Designing a minibinder against firefly telomeric repeat-binding factor 2-interacting protein 1

A tryptophan among charged and polar side chains marks this site on telomeric repeat-binding factor 2-interacting protein 1 from fireflies (Lampyridae). The site is mostly helical, with a loop near the N-terminus alongside, and a 68-residue minibinder meets it with two helices. All structures and binding effects described here come from computer modelling rather than measurement.

The target, possibly one domain of the full protein: MSGYRPPYTIKEEKLILKYIIKHQGYYQLRGRKFWVQMEESLPGERTWQSMKEHFRKQMIPNIANPLYNLSSKEISFIRDGYKVSANDGNDAKQTKYPARNLDEYMTSDESD

The starting binder: MLSKEQIDNILGEMQMGYHDMIDAMVKQLGKALGATSPEAKQALDELKFDLKDMVDKEFNKLYKLVDQ

A model of the two together, with the target as the first chain:
């Protein structure tokens, strides 16, 4: 059994962030295909699942980390894109109000 | 009627939900065992990633069906 995974480094995290920004993938962060493309493009052996999980658990909550060297605008694009595409349970508490526009209803059965 | 993209997204959310459950379970196990040494923490990390790898392998099978 081999559960060893080296910790992510800041360098690896910056590569992930640069890829997101370069490809403007702000609204694709909850899906699979964008992360699969990233796995195919970035050096190293991280799987798309590992990168997505690390992003979700460690990077997005700490997106303002100064070591990432992101502008306030880049932070907002990533944070907002991830939130808008989200259907996670934490954000479900906000679906009482029709969010933005039309597309909210087109996703159908928004929770109440 | 769900599109392939919608099904893919649902599977992705389920997969991350399993990751969250595994994190919570391993965290509770570490607390229950009083696992403070570096060796114990490493063993818990290895267990966590092994469980996530098992989940990921099962979901990879599902994604192949969606991609067909």
């Amino acid at each position: 059994m081999s559960g060893y995974r080296p910790p992510y480094t800041i360098k690896e995290e910056k590569l992930i962030l640069k890829y997101i920004i370069k490809h403007q993938g702000y609204y694709q962060l909850r899906g699979r295909k964008f992360w699969v493309q990233m796995e195919e493009s970035l050096p190293g052996e991280r799987t798309w699942q590992s990168m997505k999980e690390h992003f979700r658990k460690q990077m997005i909550p700490n997106i303002a980390n100064p070591l990432y060297n992101l502008s306030s605008k880049e932070i907002s694009f990533i944070r907002d894109g991830y939130k808008v595409s989200a259907n996670d349970g934490n954000d479900a508490k906000q679906t009482k109000y029709p969010a933005r526009n039309l597309d909210e209803y087109m996703t159908s059965d928004e929770s109440d | 009627m769900l599109s392939k993209e919608q099904i893919d997204n649902i599977l992705g959310e389920m997969q991350m939900g399993y990751h969250d459950m595994i994190d919570a379970m391993v965290k509770q196990l570490g607390k229950a065992l009083g696992a403070t040494s570096p060796e114990a923490k490493q063993a818990l990390d290895e267990l966590k990633f092994d469980l996530k790898d098992m989940v990921d392998k099962e979901f990879n099978k599902l994604y192949k069906l969606v991609d067909q």

Every mutation is in the binder. Each mutant is made from, and compared with, the parent sequence, meaning the best design up to that point.

(1) M16->L with D53->V is predicted to diminish binding sharply. In the parent sequence, M16 on helix 1 lies against target K52 and R56 and hydrogen-bonds to R56 through backbone, while D53 on helix 2 forms a salt bridge with target R5. Leucine is branched and valine uncharged, but the mutant has no reliable placement, and the two effects cannot be separated.

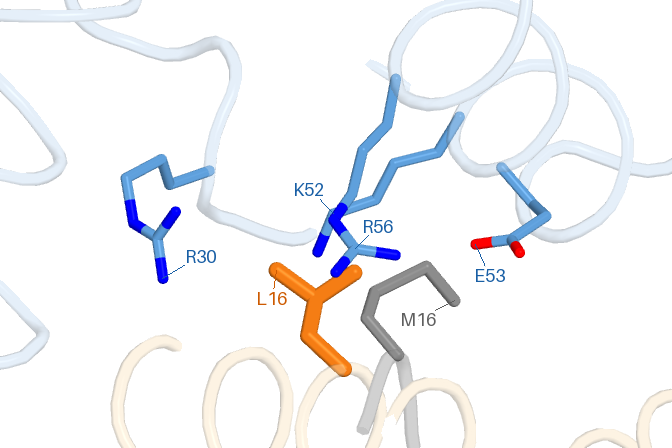
M16->L near target R30, K52, E53 and R56, with the old side chain gray, the new one orange and target residues blue. In every panel, a dashed line is a polar contact in that particular model; the text counts only contacts that most of the models share.

(2) Pairing M16->Q with D23->Q is predicted to diminish binding greatly. D23, on helix 1, forms a salt bridge with target K57, though it also sits near the like-charged target E53. Glutamine removes both attraction and repulsion there, and makes position 16 more polar. The model finds no convincing arrangement, and this mutant alone cannot say which change matters.

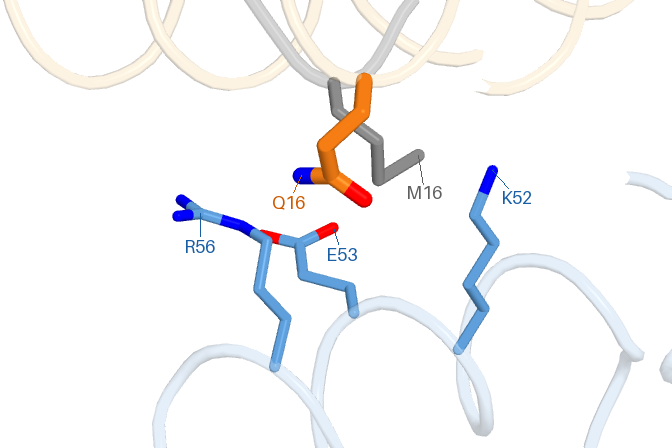
M16->Q beside target K52, E53 and R56.

(3) E13->D and D53->V together bring a large predicted drop in binding. E13 on helix 1 only grazes target R30, whereas D53 pairs with target R5. The complex becomes uncertain. Both mutants carrying V53 fare badly, which casts suspicion on the lost charge, though neither tests it alone.

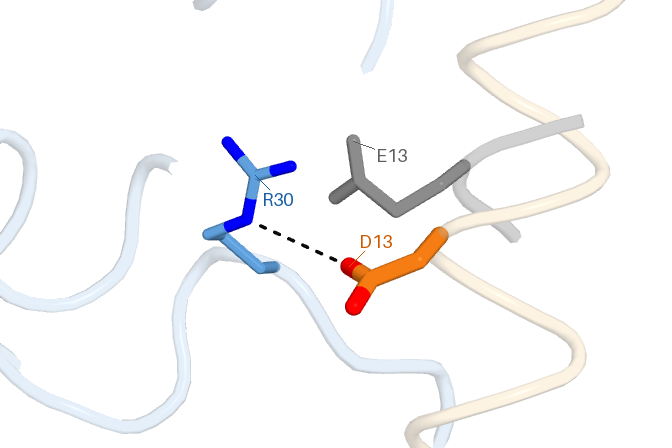
E13->D near target R30.

(4) D20->N by itself is predicted to diminish binding severely. D20, on helix 1, forms salt bridges with target R56 and K57. Asparagine keeps nearly the same shape without the charge, and the binder no longer docks with confidence. The inference is that this basic pair needs more than a neutral hydrogen-bonding partner.

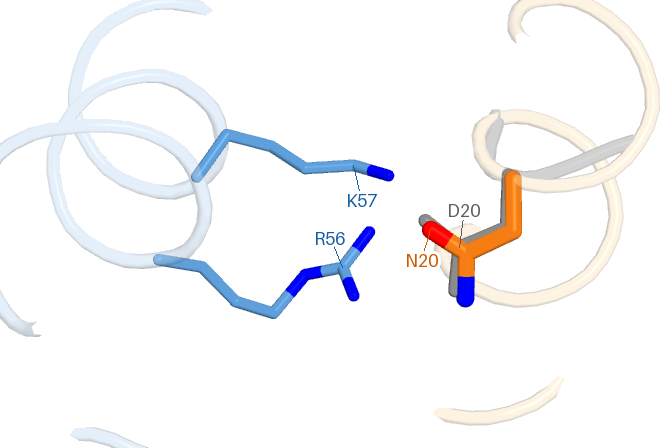
D20->N, laid onto the earlier pose, beside target R56 and K57.

(5) With E46->M and F49->R, binding is predicted to diminish. Both positions are on helix 2 and face the target's N-terminal loop, E46 touching target G3 and F49 resting against target G3 and R5. An arginine there might repel R5, but the mutant's placement is too uncertain to show this, and E46 changes too.

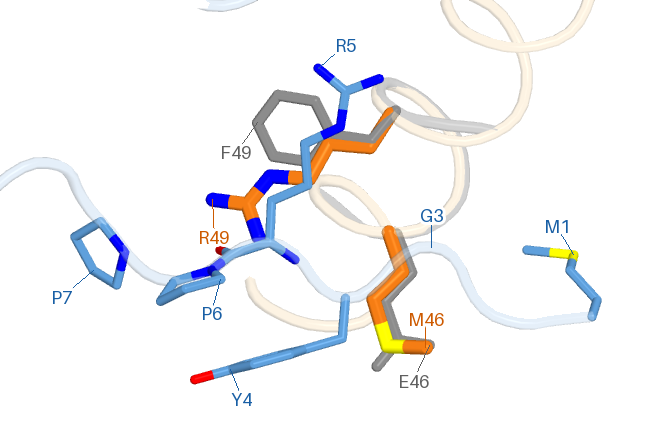
F49->R and E46->M, laid onto the earlier pose, near target G3, Y4 and R5.

(6) A steep fall in predicted binding follows D8->I with D23->E. D8, on helix 1, lies against target R32 in a salt bridge that isoleucine cannot make. Glutamate at 23 keeps its charge but reaches farther, perhaps suiting the space between target K57 and E53 less well. No dependable complex emerges, and either change could be responsible.

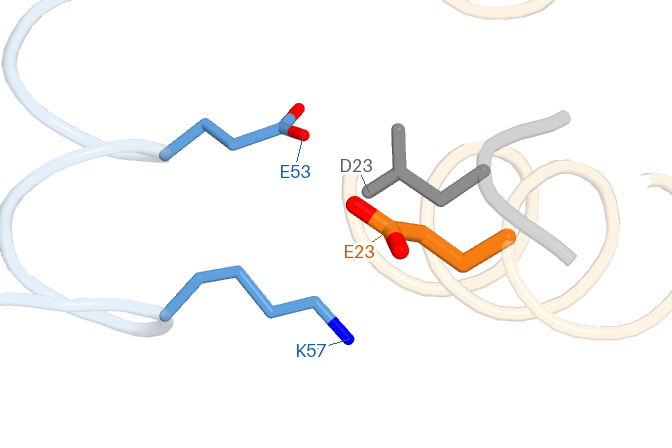
D23->E beside target E53 and K57.

(7) E13->K plus D20->A is predicted to diminish binding heavily. Lysine brings positive charge near target R30, and alanine removes the carboxylate that holds target R56 and K57. The binder's position is again unresolved. Given mutant 4, losing D20 is probably enough to account for this, leaving the effect of K13 unknown.

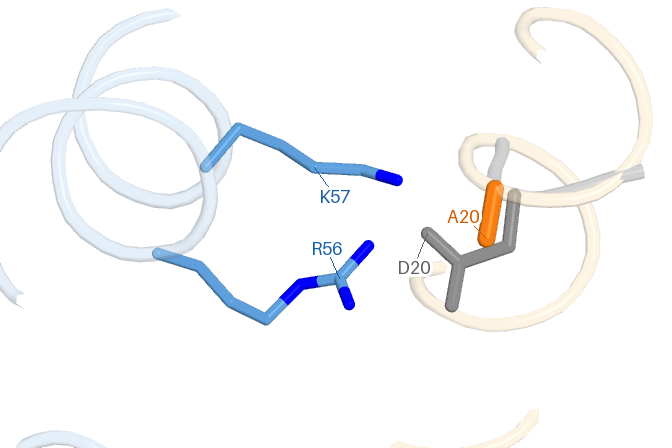
D20->A, laid onto the earlier pose, beside target R56 and K57.

(8) M16->Q on its own is predicted to boost binding greatly. The binder shifts, and Q16 stays against target R56 while giving up methionine's contact with target K52 and the backbone hydrogen bond. These contacts do not explain the gain, although a neutral amide plausibly suits such charged surroundings. The result also points to D23->Q as the liability in mutant 2. This becomes the parent sequence.

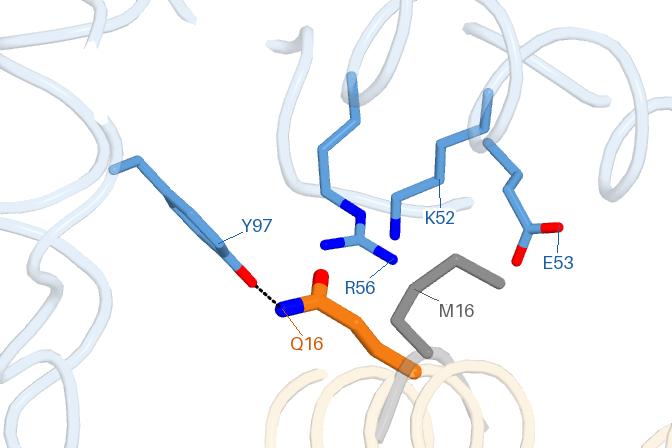
M16->Q with target K52, E53, R56 and Y97.

(9) For D20->E, the model predicts greatly diminished binding. The charge facing target R56 and K57 is retained, yet with one extra methylene the binder has no trustworthy placement. Taken with the asparagine and alanine mutants, this suggests that the site needs both the charge and the short reach of aspartate.

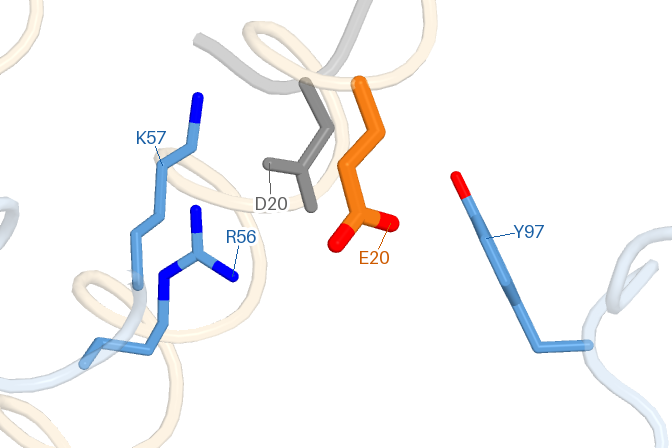
D20->E near target R56, K57 and Y97.

(10) Combining F49->R with D53->N is predicted to diminish binding substantially. The binder shifts, with R49 lying against target R5 as phenylalanine did, while N53 loses the salt bridge to R5 and keeps no stable contact. Adding a positive charge and removing a negative one beside an arginine is probably unfavorable, though the share of each is unknown.

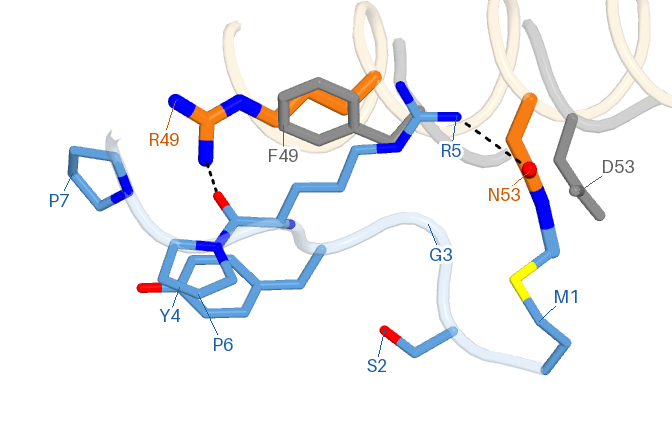
F49->R and D53->N along the target loop, including S2, G3 and R5.

(11) F49->Y with D56->E leaves predicted binding essentially unchanged. Tyrosine keeps an aromatic ring against target R5 and also touches target G3. On helix 2, E56 retains aspartate's contact with target Q49, and adds a salt bridge to target R5 and a hydrogen bond to target T47. The added contacts bring no net gain, so the parent sequence stays.

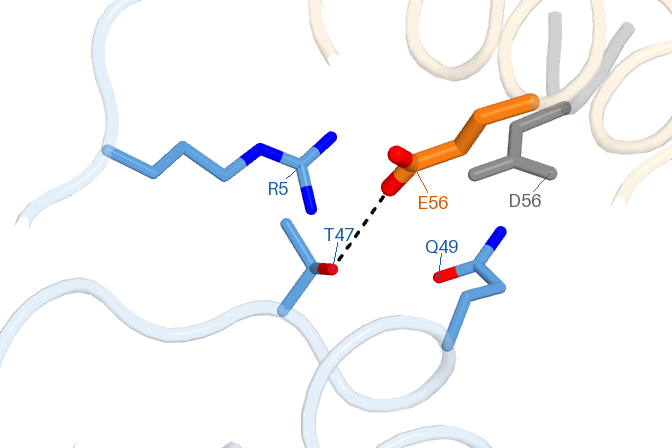
D56->E among target R5, T47 and Q49.

(12) Q16->D and F49->N are together predicted to diminish binding by a wide margin. In a shifted complex, D16 forms salt bridges with target K52 and R56 but comes close to the acidic target E53. N49 touches target R5 and hydrogen-bonds to the backbone of target G3. Repulsion at 16, loss of the ring at 49, or both may outweigh the new bonds.

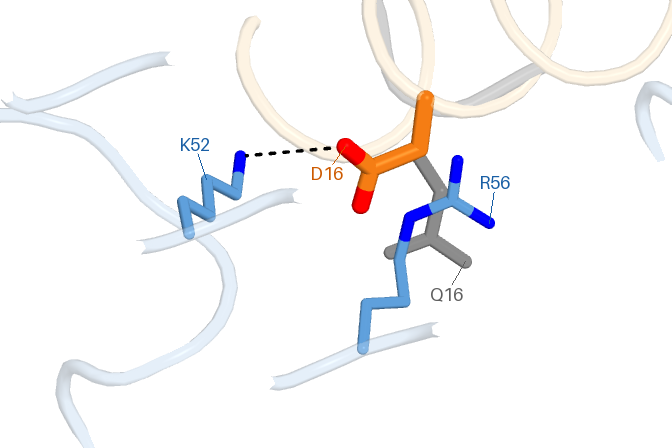
Q16->D beside target K52 and R56, with the old binder laid onto the new pose.

(13) G12->N makes no appreciable difference to predicted binding. Glycine at this helix 1 position has no lasting contact, whereas asparagine hydrogen-bonds to the backbone of target R30, and binder Q16 gains a hydrogen bond to target K52. Such bonds may only repay the cost of displacing water. The mutation is not kept.

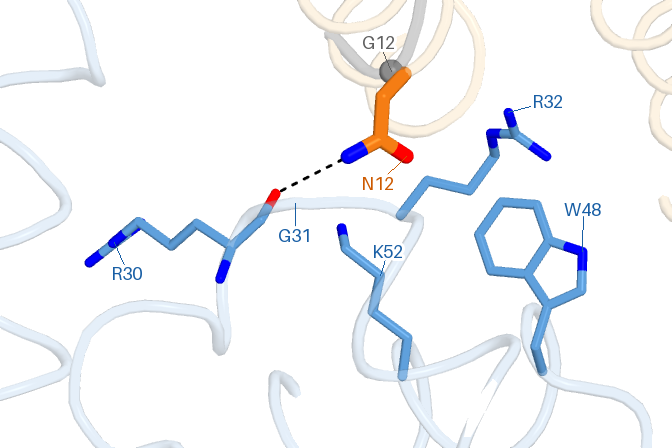
G12->N near target R30, G31, R32, W48 and K52.

(14) Together, Q15->E and Q42->E are predicted to boost binding. Q15 on helix 1 only brushes target W48 and Q49, but after a shift of the binder, E15 hydrogen-bonds to target Q49. Position 42 on helix 2 loses its faint contact with target Y4. The new bond may help, as may extra negative charge facing a largely basic site, but neither mutation is tested alone. Both enter the parent sequence.

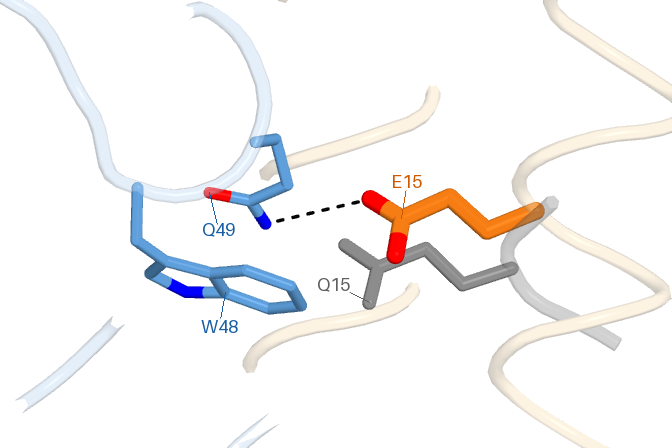
Q15->E beside target W48 and Q49.

(15) Y63->E is predicted to diminish binding drastically. Y63, on helix 2, nestles against target R32 and W48. Glutamate forms a salt bridge with R32 and touches target K33, but loses W48, and the binder adopts a different pose. A charge pair seems a poor substitute for a ring that meets both the arginine and the tryptophan.

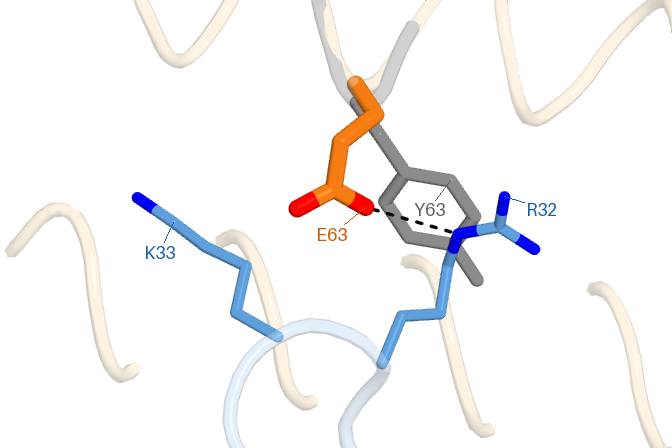
Y63->E near target R32 and K33, with the old binder laid onto the new pose.

(16) Q16->E diminishes predicted binding. Glutamate keeps the contact with target R56, adds a backbone hydrogen bond to it, and forms salt bridges with target R30 and K52 as the binder shifts. The contacts alone do not account for the loss. With mutant 12, it suggests that an acid suits this position less well than a neutral amide.

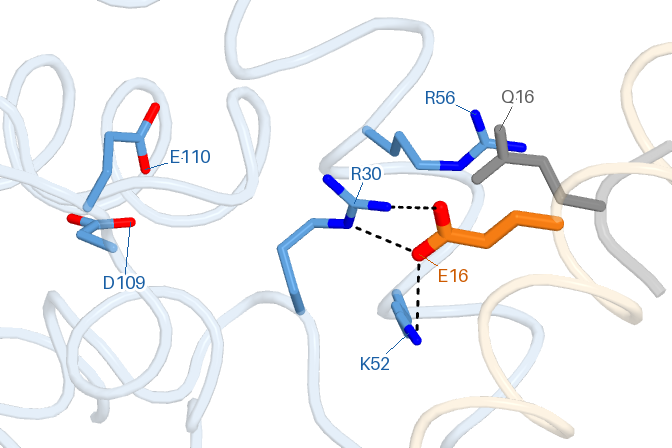
Q16->E with target R30, K52, R56, D109 and E110.

(17) E46->D with Y63->R is predicted to diminish binding strongly. Position 46 has no stable target contact before or after. R63 loses target W48 and sets its positive charge against target R32, and the binder settles differently. Y63->R is the likelier cause, since removing the ring is also costly in mutant 15, though it is not isolated here.

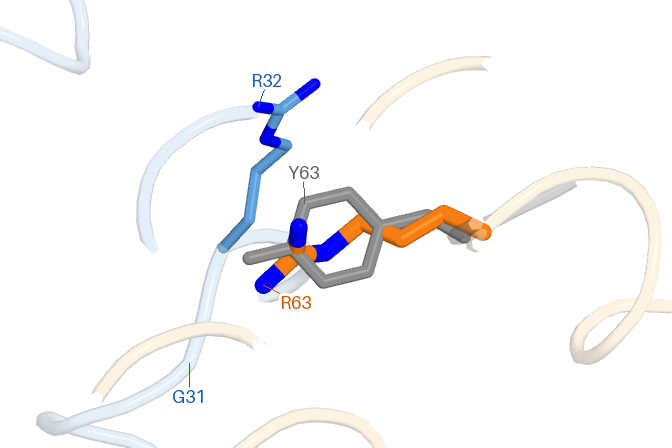
Y63->R near target G31 and R32, with the old binder laid onto the new pose.

The best design overall is mutant 14, carrying Q15->E, M16->Q and Q42->E. Its interface is modelled with confidence, and it is predicted to bind far better than the starting binder.

Its sequence: MLSKEQIDNILGEMEQGYHDMIDAMVKQLGKALGATSPEAKEALDELKFDLKDMVDKEFNKLYKLVDQ

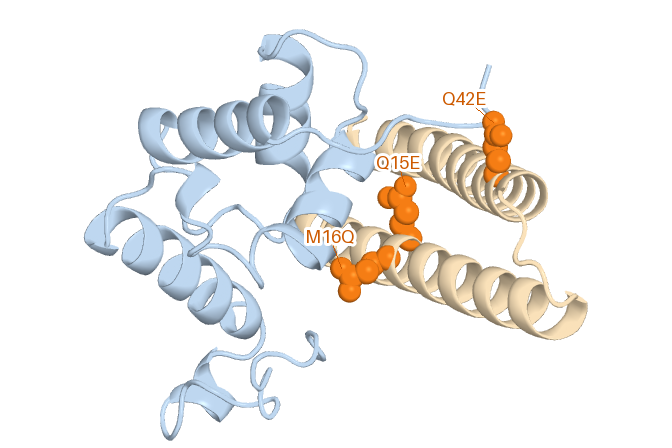
The final complex, with the target pale blue, the binder pale orange and side chains that differ from the start as orange spheres.

The predictions favor a binder with precisely placed acids. On helix 1, that means aspartate at 20 for target R56 and K57, probably aspartate at 23 for target K57, and neutral glutamine at 16 against target R56. E15, favored together with E42, hydrogen-bonds to target Q49. On helix 2, the predictions favor tyrosine at 63 against target R32 and W48 and, less certainly, an aromatic ring at 49 against target R5.

Other contacts complete the modelled interface without being tested singly: binder D8 and D67 pair with target R32, binder H19 and K52 engage target E53, and binder D56 and N60 meet target Q49. Binder D53 seems worth keeping, although its salt bridge to target R5 is absent from the final model.

The predictions argue against neutralizing or lengthening D20, putting an acid at 16, replacing the ring at 63 with a charge, and probably against setting arginines opposite the target's own. Extra salt bridges and hydrogen bonds do not by themselves improve predicted binding at this site.